Researcher: The binder covers a surface of imidazole glycerol phosphate synthase subunit HisF, from Bacteroidota, where beta strands lie beside helices and loops.

The target sequence is MVAIDGKQTPEGWFCYLNGGRIKTDRNLFEWALEAGRRGAGEILFTSMDHDGVKQGYPNDALKRLSRELTIPVIASGGAGTMEHFRDAFILGEADAALAAGVFHFGEISIPELKKYLYSQNIPVRL

The starting 83-residue minibinder is GYTVERESDDTWVVRDEDGRELARVDGDRLRLEALNDAEFDLSNVVAISLWVVEEDPSEAYIIIEWITKDGNTHVLVIRVRPN

Computed backbone of the complex, before any changes:
Amino acid sequence: MVAIDGKQTPEGWFCYLNGGRIKTDRNLFEWALEAGRRGAGEILFTSMDHDGVKQGYPNDALKRLSRELTIPVIASGGAGTMEHFRDAFILGEADAALAAGVFHFGEISIPELKKYLYSQNIPVRL
Amino acid sequence: GYTVERESDDTWVVRDEDGRELARVDGDRLRLEALNDAEFDLSNVVAISLWVVEEDPSEAYIIIEWITKDGNTHVLVIRVRPN
Repeated sequence: MVAIDGKQTPEGWFCYLNGGRIKTDRNLFEWALEAGRRGAGEILFTSMDHDGVKQGYPNDALKRLSRELTIPVIASGGAGTMEHFRDAFILGEADAALAAGVFHFGEISIPELKKYLYSQNIPVRL
Repeated sequence: GYTVERESDDTWVVRDEDGRELARVDGDRLRLEALNDAEFDLSNVVAISLWVVEEDPSEAYIIIEWITKDGNTHVLVIRVRPN
């Protein structure tokens, strides 16, 4: 799994380092394709502008990654509602969506997400 | 349909309709054949649960929820495509 942190600029999407503090000269899509060619099993894509903002995922960028890559794409950071998870799949065509902190105090209820996505639950560890 | 089965005290497996393994929790490891064998380390995890949601026509979602020792909740939702 190759983790890619990216941010949209006027010149396009670029890879960032150091938790999004350092812009690189690497185009996001070119690097993701190269990572796939180098044998990456899947891409974990985090948008620095969307992470922790809870306004959803960058679905246009996700869609491009999902269509250009032959390996799974995991959307990371940005979900603030149950619809954001669904949109990552429908609009972004992602293979998975990961969120943290979105369930902190009243933002999304895990029981409500489970109801939204009806399920079979088995606790694995206490 | 899809199944979630306990194979041992520390092992749970999600399988598709053909019996293929899609996800496995095995001690401190989460392995996801549905995501090209992606692996997550669970050693910092104090609680984890697995869910399968089946939708017509023939889509499924695996929902994995875990709580880390710092109290943060994480949710991974995996879209399983037939093919």

How do they meet?

Modeller: Every structure and binding outcome here is computed, not measured. Binder Thr73, Val75, Val77 and Arg79 pair their backbone with target Gly101, Ala99, Ala97 and Asp95, respectively. Neighbouring binder strands rest against the target's helices.

Researcher: Step 1 makes p.Glu33Pro, p.Glu55Pro and p.Ser58Asp, in binder loop residues with no lasting target contact. Does this raise, lower or preserve predicted binding?

Modeller: It roughly preserves it, so the starting design remains the baseline, our best so far. Binder Pro55 now touches target Tyr118, with no evident net benefit.

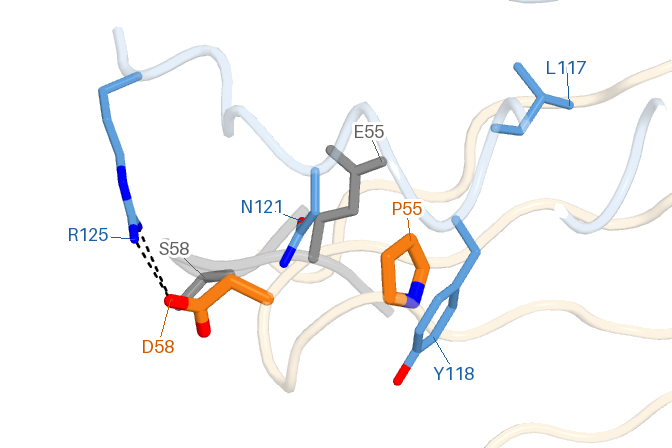
Substitutions p.Glu55Pro and p.Ser58Asp near target Tyr118 and Asn121, with old side chains gray, new ones orange and target residues blue. The close-ups each come from a single predicted structure, whose polar contacts are dashed; the text follows the consensus of the predictions, so the two can differ.

Researcher: Step 2 makes p.Glu55Gln, p.Val77Ile and p.Ile78Val. Binder Glu55 has no regular partner, Val77 rests on target Phe85 and Phe89, and binder Ile78 grazes target Asp95 and Ala96. Is an improvement predicted?

Modeller: Yes, and this becomes the baseline. Binder Ile77 keeps valine's contacts and also reaches target Leu113 and Leu117. Binder Gln55 hydrogen-bonds to the backbone of target Leu117 and lies against Tyr118. Fuller hydrophobic packing or the new bond could be responsible.

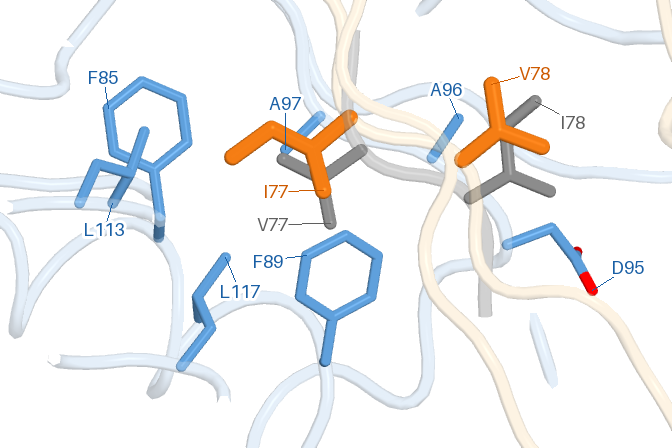
Substitutions p.Val77Ile and p.Ile78Val with target Phe85, Phe89, Leu113 and Leu117.

Researcher: Step 3 makes p.Val52Asp, p.Ile63Arg, p.Trp66Phe and p.Arg81Lys. Binder Val52 has no stable contact, while Ile63 meets target Ile110 and Lys114. Binder Trp66 meets target Leu98, and binder Arg81 brushes target Asp95. True or false: predicted affinity rises.

Modeller: False; it falls sharply, and the baseline stays. No reliable bound arrangement emerges. Arginine at 63 may be a poor neighbour for the target's nonpolar Ile110 and positive Lys114, but its effect is not isolated.

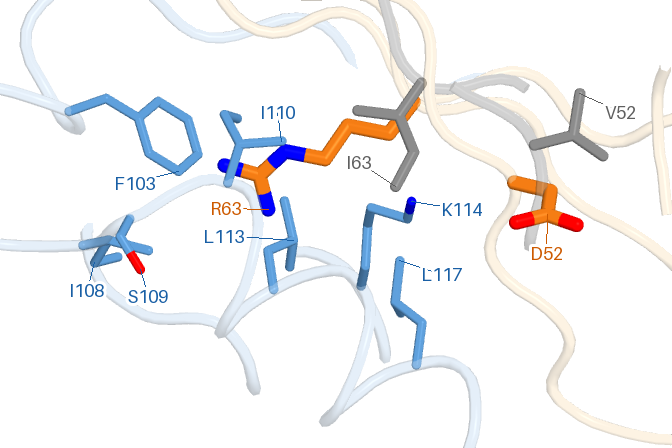
Substitutions p.Ile63Arg and p.Val52Asp, overlaid on the baseline pose, with target Ile110 and Lys114.

Researcher: Step 4 makes p.Glu54Gln and p.Val75Thr. Binder Glu54 skims target Tyr118 from a loop, and binder Val75, on the pairing strand, touches target Phe103. Is predicted binding raised, lowered or preserved?

Modeller: Lowered, so neither is kept. Binder Gln54 gains a backbone bond with target Arg125, and binder Thr75 adds target Phe85. However, the binder shifts, and its His74 leaves target Ala100. A hydroxyl among aromatic rings may be unfavourable.

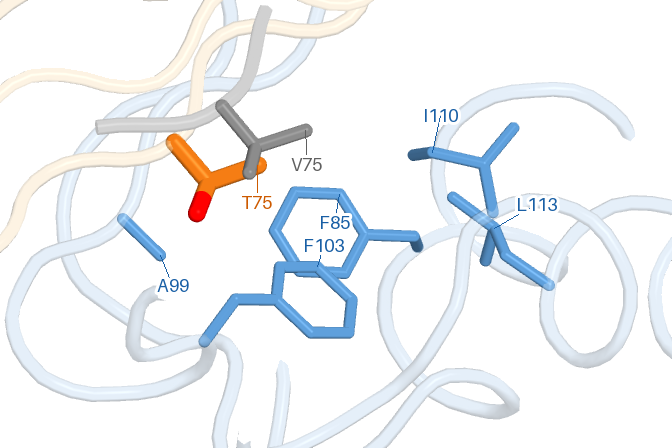
Substitution p.Val75Thr with target Phe85, Ala99 and Phe103.

Researcher: Step 5 makes p.Trp51Asp, p.Tyr61Leu, p.Glu65Val and p.Asn72Thr, all in strands. Binder Trp51 covers target Ile110 and Lys114. Binder Tyr61 and Glu65 touch target Phe89 and Ile110, respectively, while binder Asn72 lacks a steady partner. Is this predicted to beat the baseline?

Modeller: Yes, and all are carried forward. Binder Asp51 forms a salt bridge with target Lys114. Binder Leu61, Val65 and Thr72 meet target Leu117, Ile110 and Ala100, respectively. Matching charge to opposite charge and nonpolar to nonpolar plausibly helps.

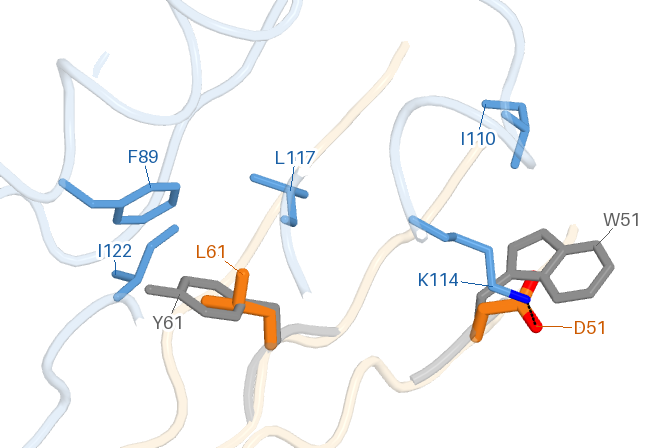
Substitutions p.Trp51Asp and p.Tyr61Leu with target Phe89, Lys114 and Leu117.

Researcher: Step 6 makes p.Glu59Ala and p.Ile67Thr. Binder loop residue Glu59 leans on target Val124, while binder strand residue Ile67 makes no lasting contact. True or false: modelled affinity increases.

Modeller: True, giving a new baseline. Binder Ala59 only grazes target Val124, and binder Thr67 finds no steady partner, so the contacts do not explain the gain.

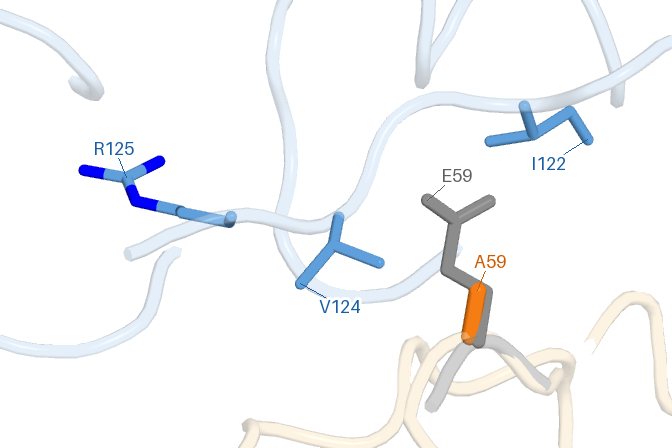
Substitution p.Glu59Ala with target Ile122, Val124 and Arg125.

Researcher: Step 7 makes p.Asp51Tyr, p.Thr73Ser, p.Ile77Ser and p.Arg79Leu. Binder Asp51 pairs with target Lys114, binder Thr73 touches target Phe103, and binder Ile77 sits among target Phe85, Phe89 and Leu117. Binder Arg79 touches target Phe89 and Arg125 and hydrogen-bonds to the target backbone at Glu93, Ala94 and Pro123. Does predicted binding rise, fall or hold?

Modeller: It falls, and the baseline stands. Strand pairing survives, but binder Tyr51 loses the salt bridge, Leu79 cannot make arginine's side-chain bonds, and Ser77 packs only against target Phe89. Any of these losses could contribute.

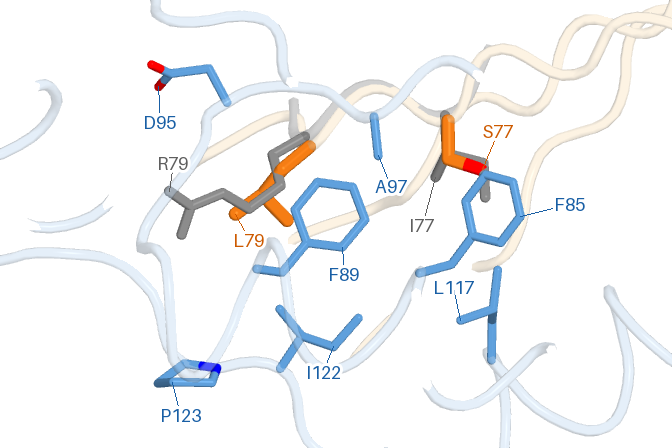
Substitutions p.Arg79Leu and p.Ile77Ser with target Phe85, Phe89, Asp95 and Ile122.

Researcher: Step 8 makes p.Gln55Leu and p.Ile77Val. Binder Gln55 here bonds to the backbone of target Tyr118 and Ile122, and binder Ile77 occupies its hydrophobic patch. Is this a predicted improvement?

Modeller: No, roughly equal, so the baseline is unchanged. Binder Leu55 loses those bonds, while Val77 retains target Phe85, Phe89 and Leu117. Binder Arg79 also moves clear of the like-charged target Arg125, which may offset the loss.

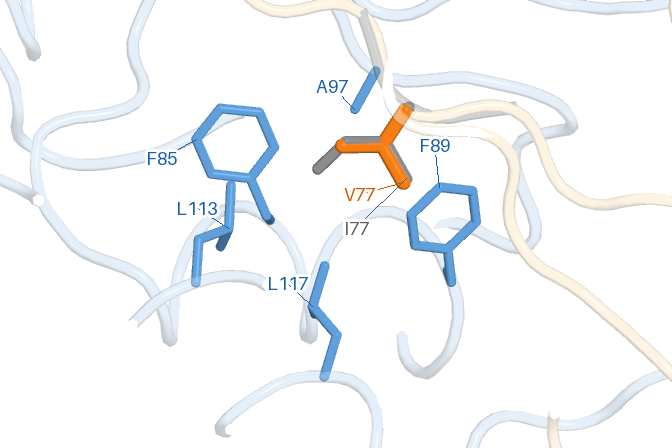
Substitution p.Ile77Val with target Phe85, Phe89 and Leu117.

Researcher: Step 9 combines p.Ile77Val, in that same patch, with p.Asp51Trp and p.Ile63Val. Binder Asp51 and Ile63 both contact target Lys114. True or false: expected affinity goes up.

Modeller: False; it goes down, and nothing is kept. Binder Trp51 touches target Lys114 without a salt bridge, and binder Val63 leaves that lysine, just brushing target Leu117. Binder Val77 retains its contacts and appears tolerated in step 8, so the changes around the lysine are likelier causes.

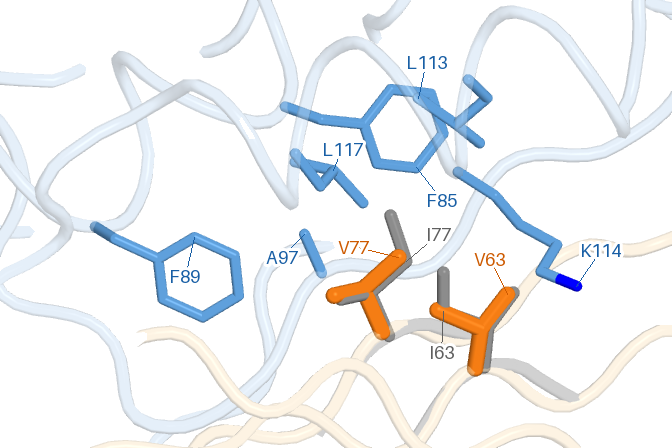
Substitutions p.Ile77Val and p.Ile63Val with target Phe89, Lys114 and Leu117.

Researcher: Step 10 makes p.Glu39Val and p.Ile63His, both in strands. Binder Glu39 scarcely reaches target Met1, and binder Ile63 lies against target Lys114. Does this raise, lower or preserve computed binding?

Modeller: It raises it, and both join the baseline. Binder His63 keeps the lysine contact, while Val39 has no steady partner. Elsewhere, binder Ala34 gains a backbone hydrogen bond to target Arg125, and binder Leu35 and Phe40 add target Pro72 and Ile74, respectively. The benefit may therefore be indirect.

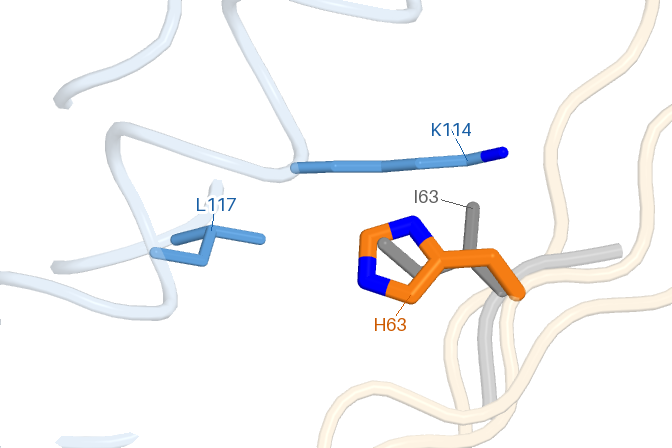
Substitution p.Ile63His with target Lys114 and Leu117.

Researcher: Step 11 makes p.Gln55Leu, p.Ala59Gly and p.Ile77Val. Binder Gln55 and Ala59 now bond to the target backbone at Tyr118 and Ile122, respectively, and binder Ile77's patch includes target Leu113. Is the variant predicted to be better?

Modeller: No, about level, and the baseline stays. Both bonds disappear and binder Val77 falls short of target Leu113, but binder His63 picks up that leucine, perhaps compensating. Binder Leu55 still rests on target Tyr118.

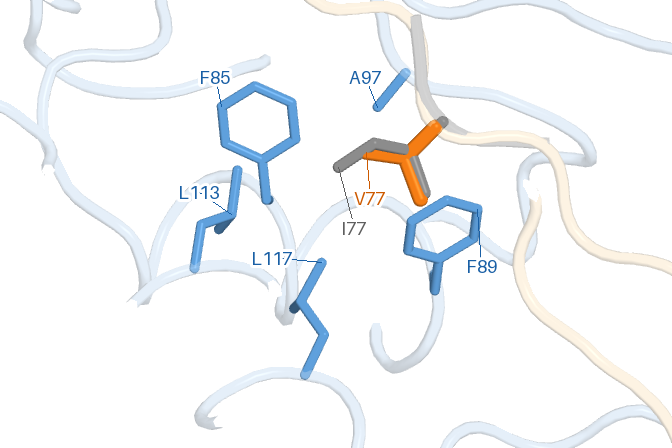
Substitution p.Ile77Val with target Phe85, Phe89, Leu113 and Leu117.

Researcher: Step 12 makes p.Leu35Asp, p.Glu54Leu, p.Ile77Gln and p.Arg79Lys. Binder loop residue Leu35 nestles against target Pro72, Ile74 and Ala96, and binder Glu54 skims target Tyr118. Binder Ile77 fills its patch, while Arg79 bonds to the target backbone and forms a salt bridge with target Asp95. True or false: predicted affinity improves.

Modeller: False; it drops steeply, leaving the baseline in place. The binder cannot be placed with confidence. Polar groups at the hydrophobic contacts of positions 35 and 77 are plausible causes, and lysine may not reproduce arginine's bonding.

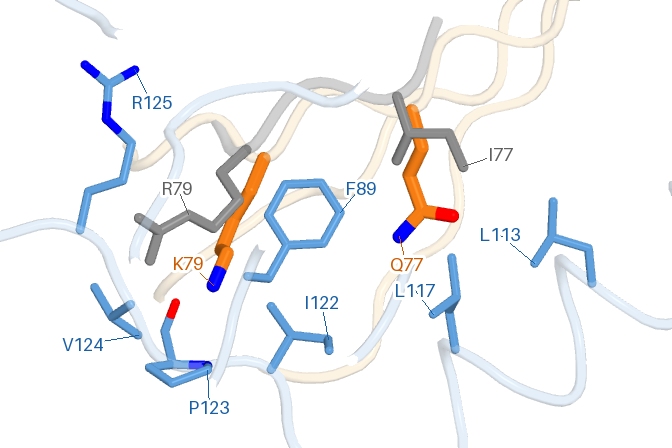
Substitutions p.Arg79Lys and p.Ile77Gln, overlaid on the baseline pose, with target Phe89, Leu117 and Pro123.

Researcher: Step 13 makes p.Phe40Leu, p.Val75Leu, p.Leu76Val and p.Ile77Lys. Binder Phe40 touches target Met1 and Ile74, binder Val75 touches target Phe103 and Ile110, and binder Leu76 touches target Leu98. Binder Ile77 sits as before. Is modelled binding stronger, weaker or unchanged?

Modeller: Far weaker, so none is retained. There is no dependable pose to inspect. Burying lysine's charge in the hydrophobic patch is probably costly, although the other shape changes could matter too.

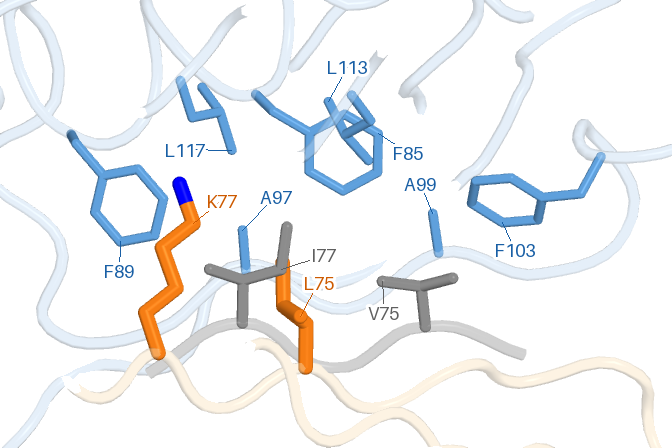
Substitutions p.Ile77Lys and p.Val75Leu, overlaid on the baseline pose, with target Phe85, Phe89 and Phe103.

Researcher: Step 14 makes p.Ala59Phe and p.Trp66Val. Binder Ala59 shares a backbone bond with target Ile122, and binder Trp66 now only grazes target Leu98. Is an improvement expected?

Modeller: No, a large setback, and the baseline holds. Binder Phe59 spreads over target Ile122, Pro123 and Val124 but loses the backbone bond, and binder Val66 has no stable contact. Bonds from binder Ala34 and Gln55 also vanish. Bulk may displace the loop, or removing tryptophan may unsettle the binder's fold.

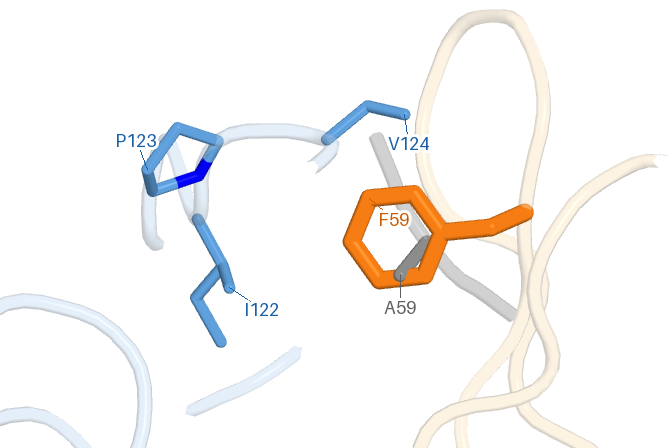
Substitution p.Ala59Phe with target Ile122, Pro123 and Val124.

Researcher: Step 15 makes p.Asn36Phe, p.Ala59Gln and p.Leu76Ile. Binder loop residue Asn36 bonds to target Gly41's backbone and touches target Pro72. Binder Ala59 and Leu76 meet target Ile122 and Leu98, respectively. True or false: computed affinity climbs.

Modeller: False; it falls a long way, and all are discarded. Binder Ile76 adds target Ala96, but binder Phe36 loses asparagine's contacts. Binder Gln59 touches target Val124 and gives up the bond to target Ile122. The lost loop hydrogen bonds may outweigh the added packing.

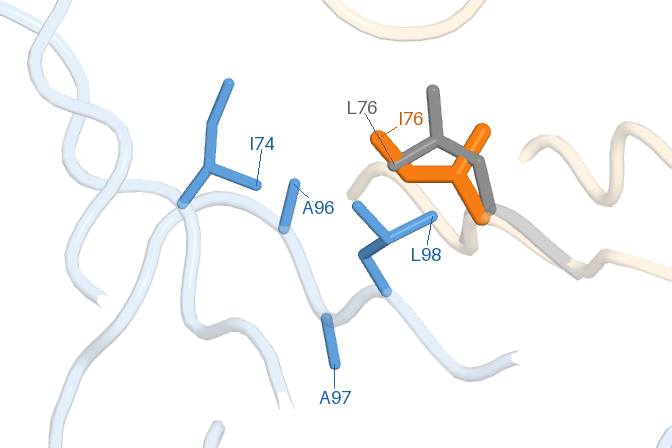
Substitution p.Leu76Ile with target Ile74, Ala96 and Leu98.

Researcher: Step 16 makes p.Leu35Thr, p.Ile77Asn, p.Arg79Ala and p.Arg81Glu. Binder Leu35 and Ile77 hold their hydrophobic contacts and Arg79 its hydrogen-bond network, while Arg81 lies against target Arg125. Does predicted binding rise, fall or hold?

Modeller: It falls greatly, so the baseline remains. No trustworthy complex emerges. Glutamate might relieve repulsion from target Arg125, but weakening the hydrophobic contacts and removing binder Arg79's side chain probably costs much more.

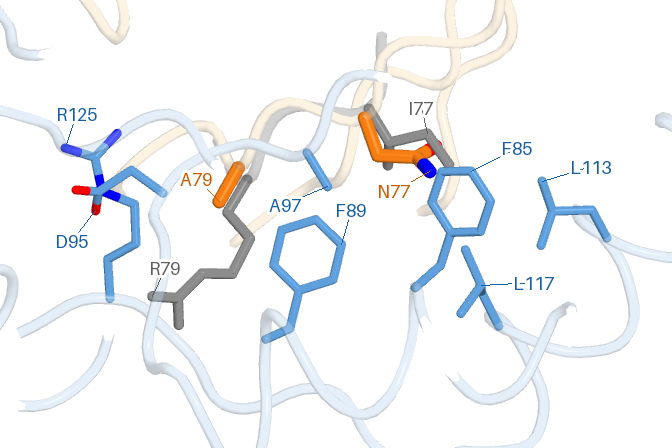
Substitutions p.Arg79Ala and p.Ile77Asn, overlaid on the baseline pose, with target Phe89, Asp95 and Arg125.

Researcher: Step 17 makes p.Leu35Ile, p.Ala59Ile and p.Leu61Asn. Binder Leu35 touches target Pro72, Ile74 and Ala96, binder Ala59 bonds to target Ile122, and binder Leu61 rests on target Leu117 and Ile122. Is this predicted to improve on the baseline?

Modeller: No, it is far worse and is set aside. Binder Ile35 loses target Ala96, binder Ile59 loses the backbone bond, and binder Asn61 hardly reaches target Ile122. Poorer packing and a disturbed loop may share responsibility.

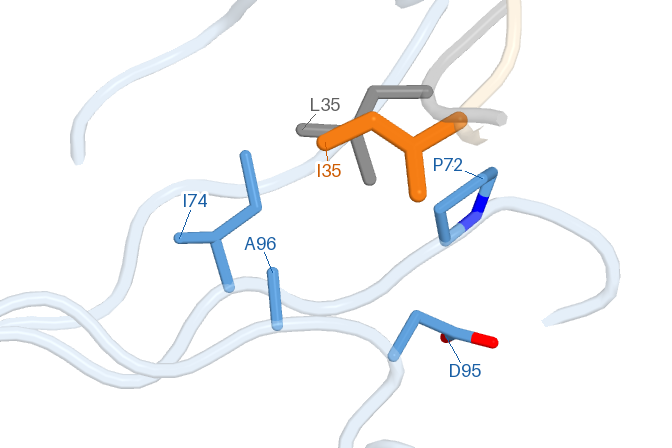
Substitution p.Leu35Ile with target Pro72, Ile74 and Ala96.

Researcher: Which design is best overall?

Modeller: The step 10 design, which also carries the substitutions from steps 2, 5 and 6. Its predicted binding is far better than the starting design's, with a confidently modelled interface.

Its sequence is GYTVERESDDTWVVRDEDGRELARVDGDRLRLEALNDAVFDLSNVVAISLDVVEQDPSAALIHIVWTTKDGTTHVLIVRVRPN

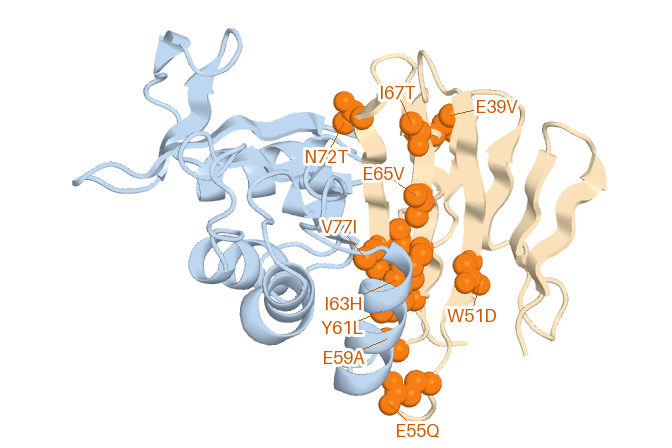
The final complex, with the target pale blue, the binder pale orange and side chains that differ from the start as orange spheres.

Researcher: What does this target want from a binder?

Modeller: The predictions favour a strand paired through binder positions 73, 75, 77 and 79. Position 77 suits isoleucine or valine against target Phe85, Phe89 and Leu117, position 75 suits valine, and position 79 suits arginine, bonding to target Asp95 and nearby backbone.

Around that strand, they favour binder Leu35, Phe40, Leu61 and Val65 for nonpolar packing, Asn36 for hydrogen bonding, a small residue at 59, and Asp51 with His63 beside target Lys114. Binder position 55 appears more forgiving.

They disfavour designs with polar residues at binder positions 35 or 77, bulk at 59, or no arginine at 79. Because the substitutions come in groups, each single-position preference remains an inference.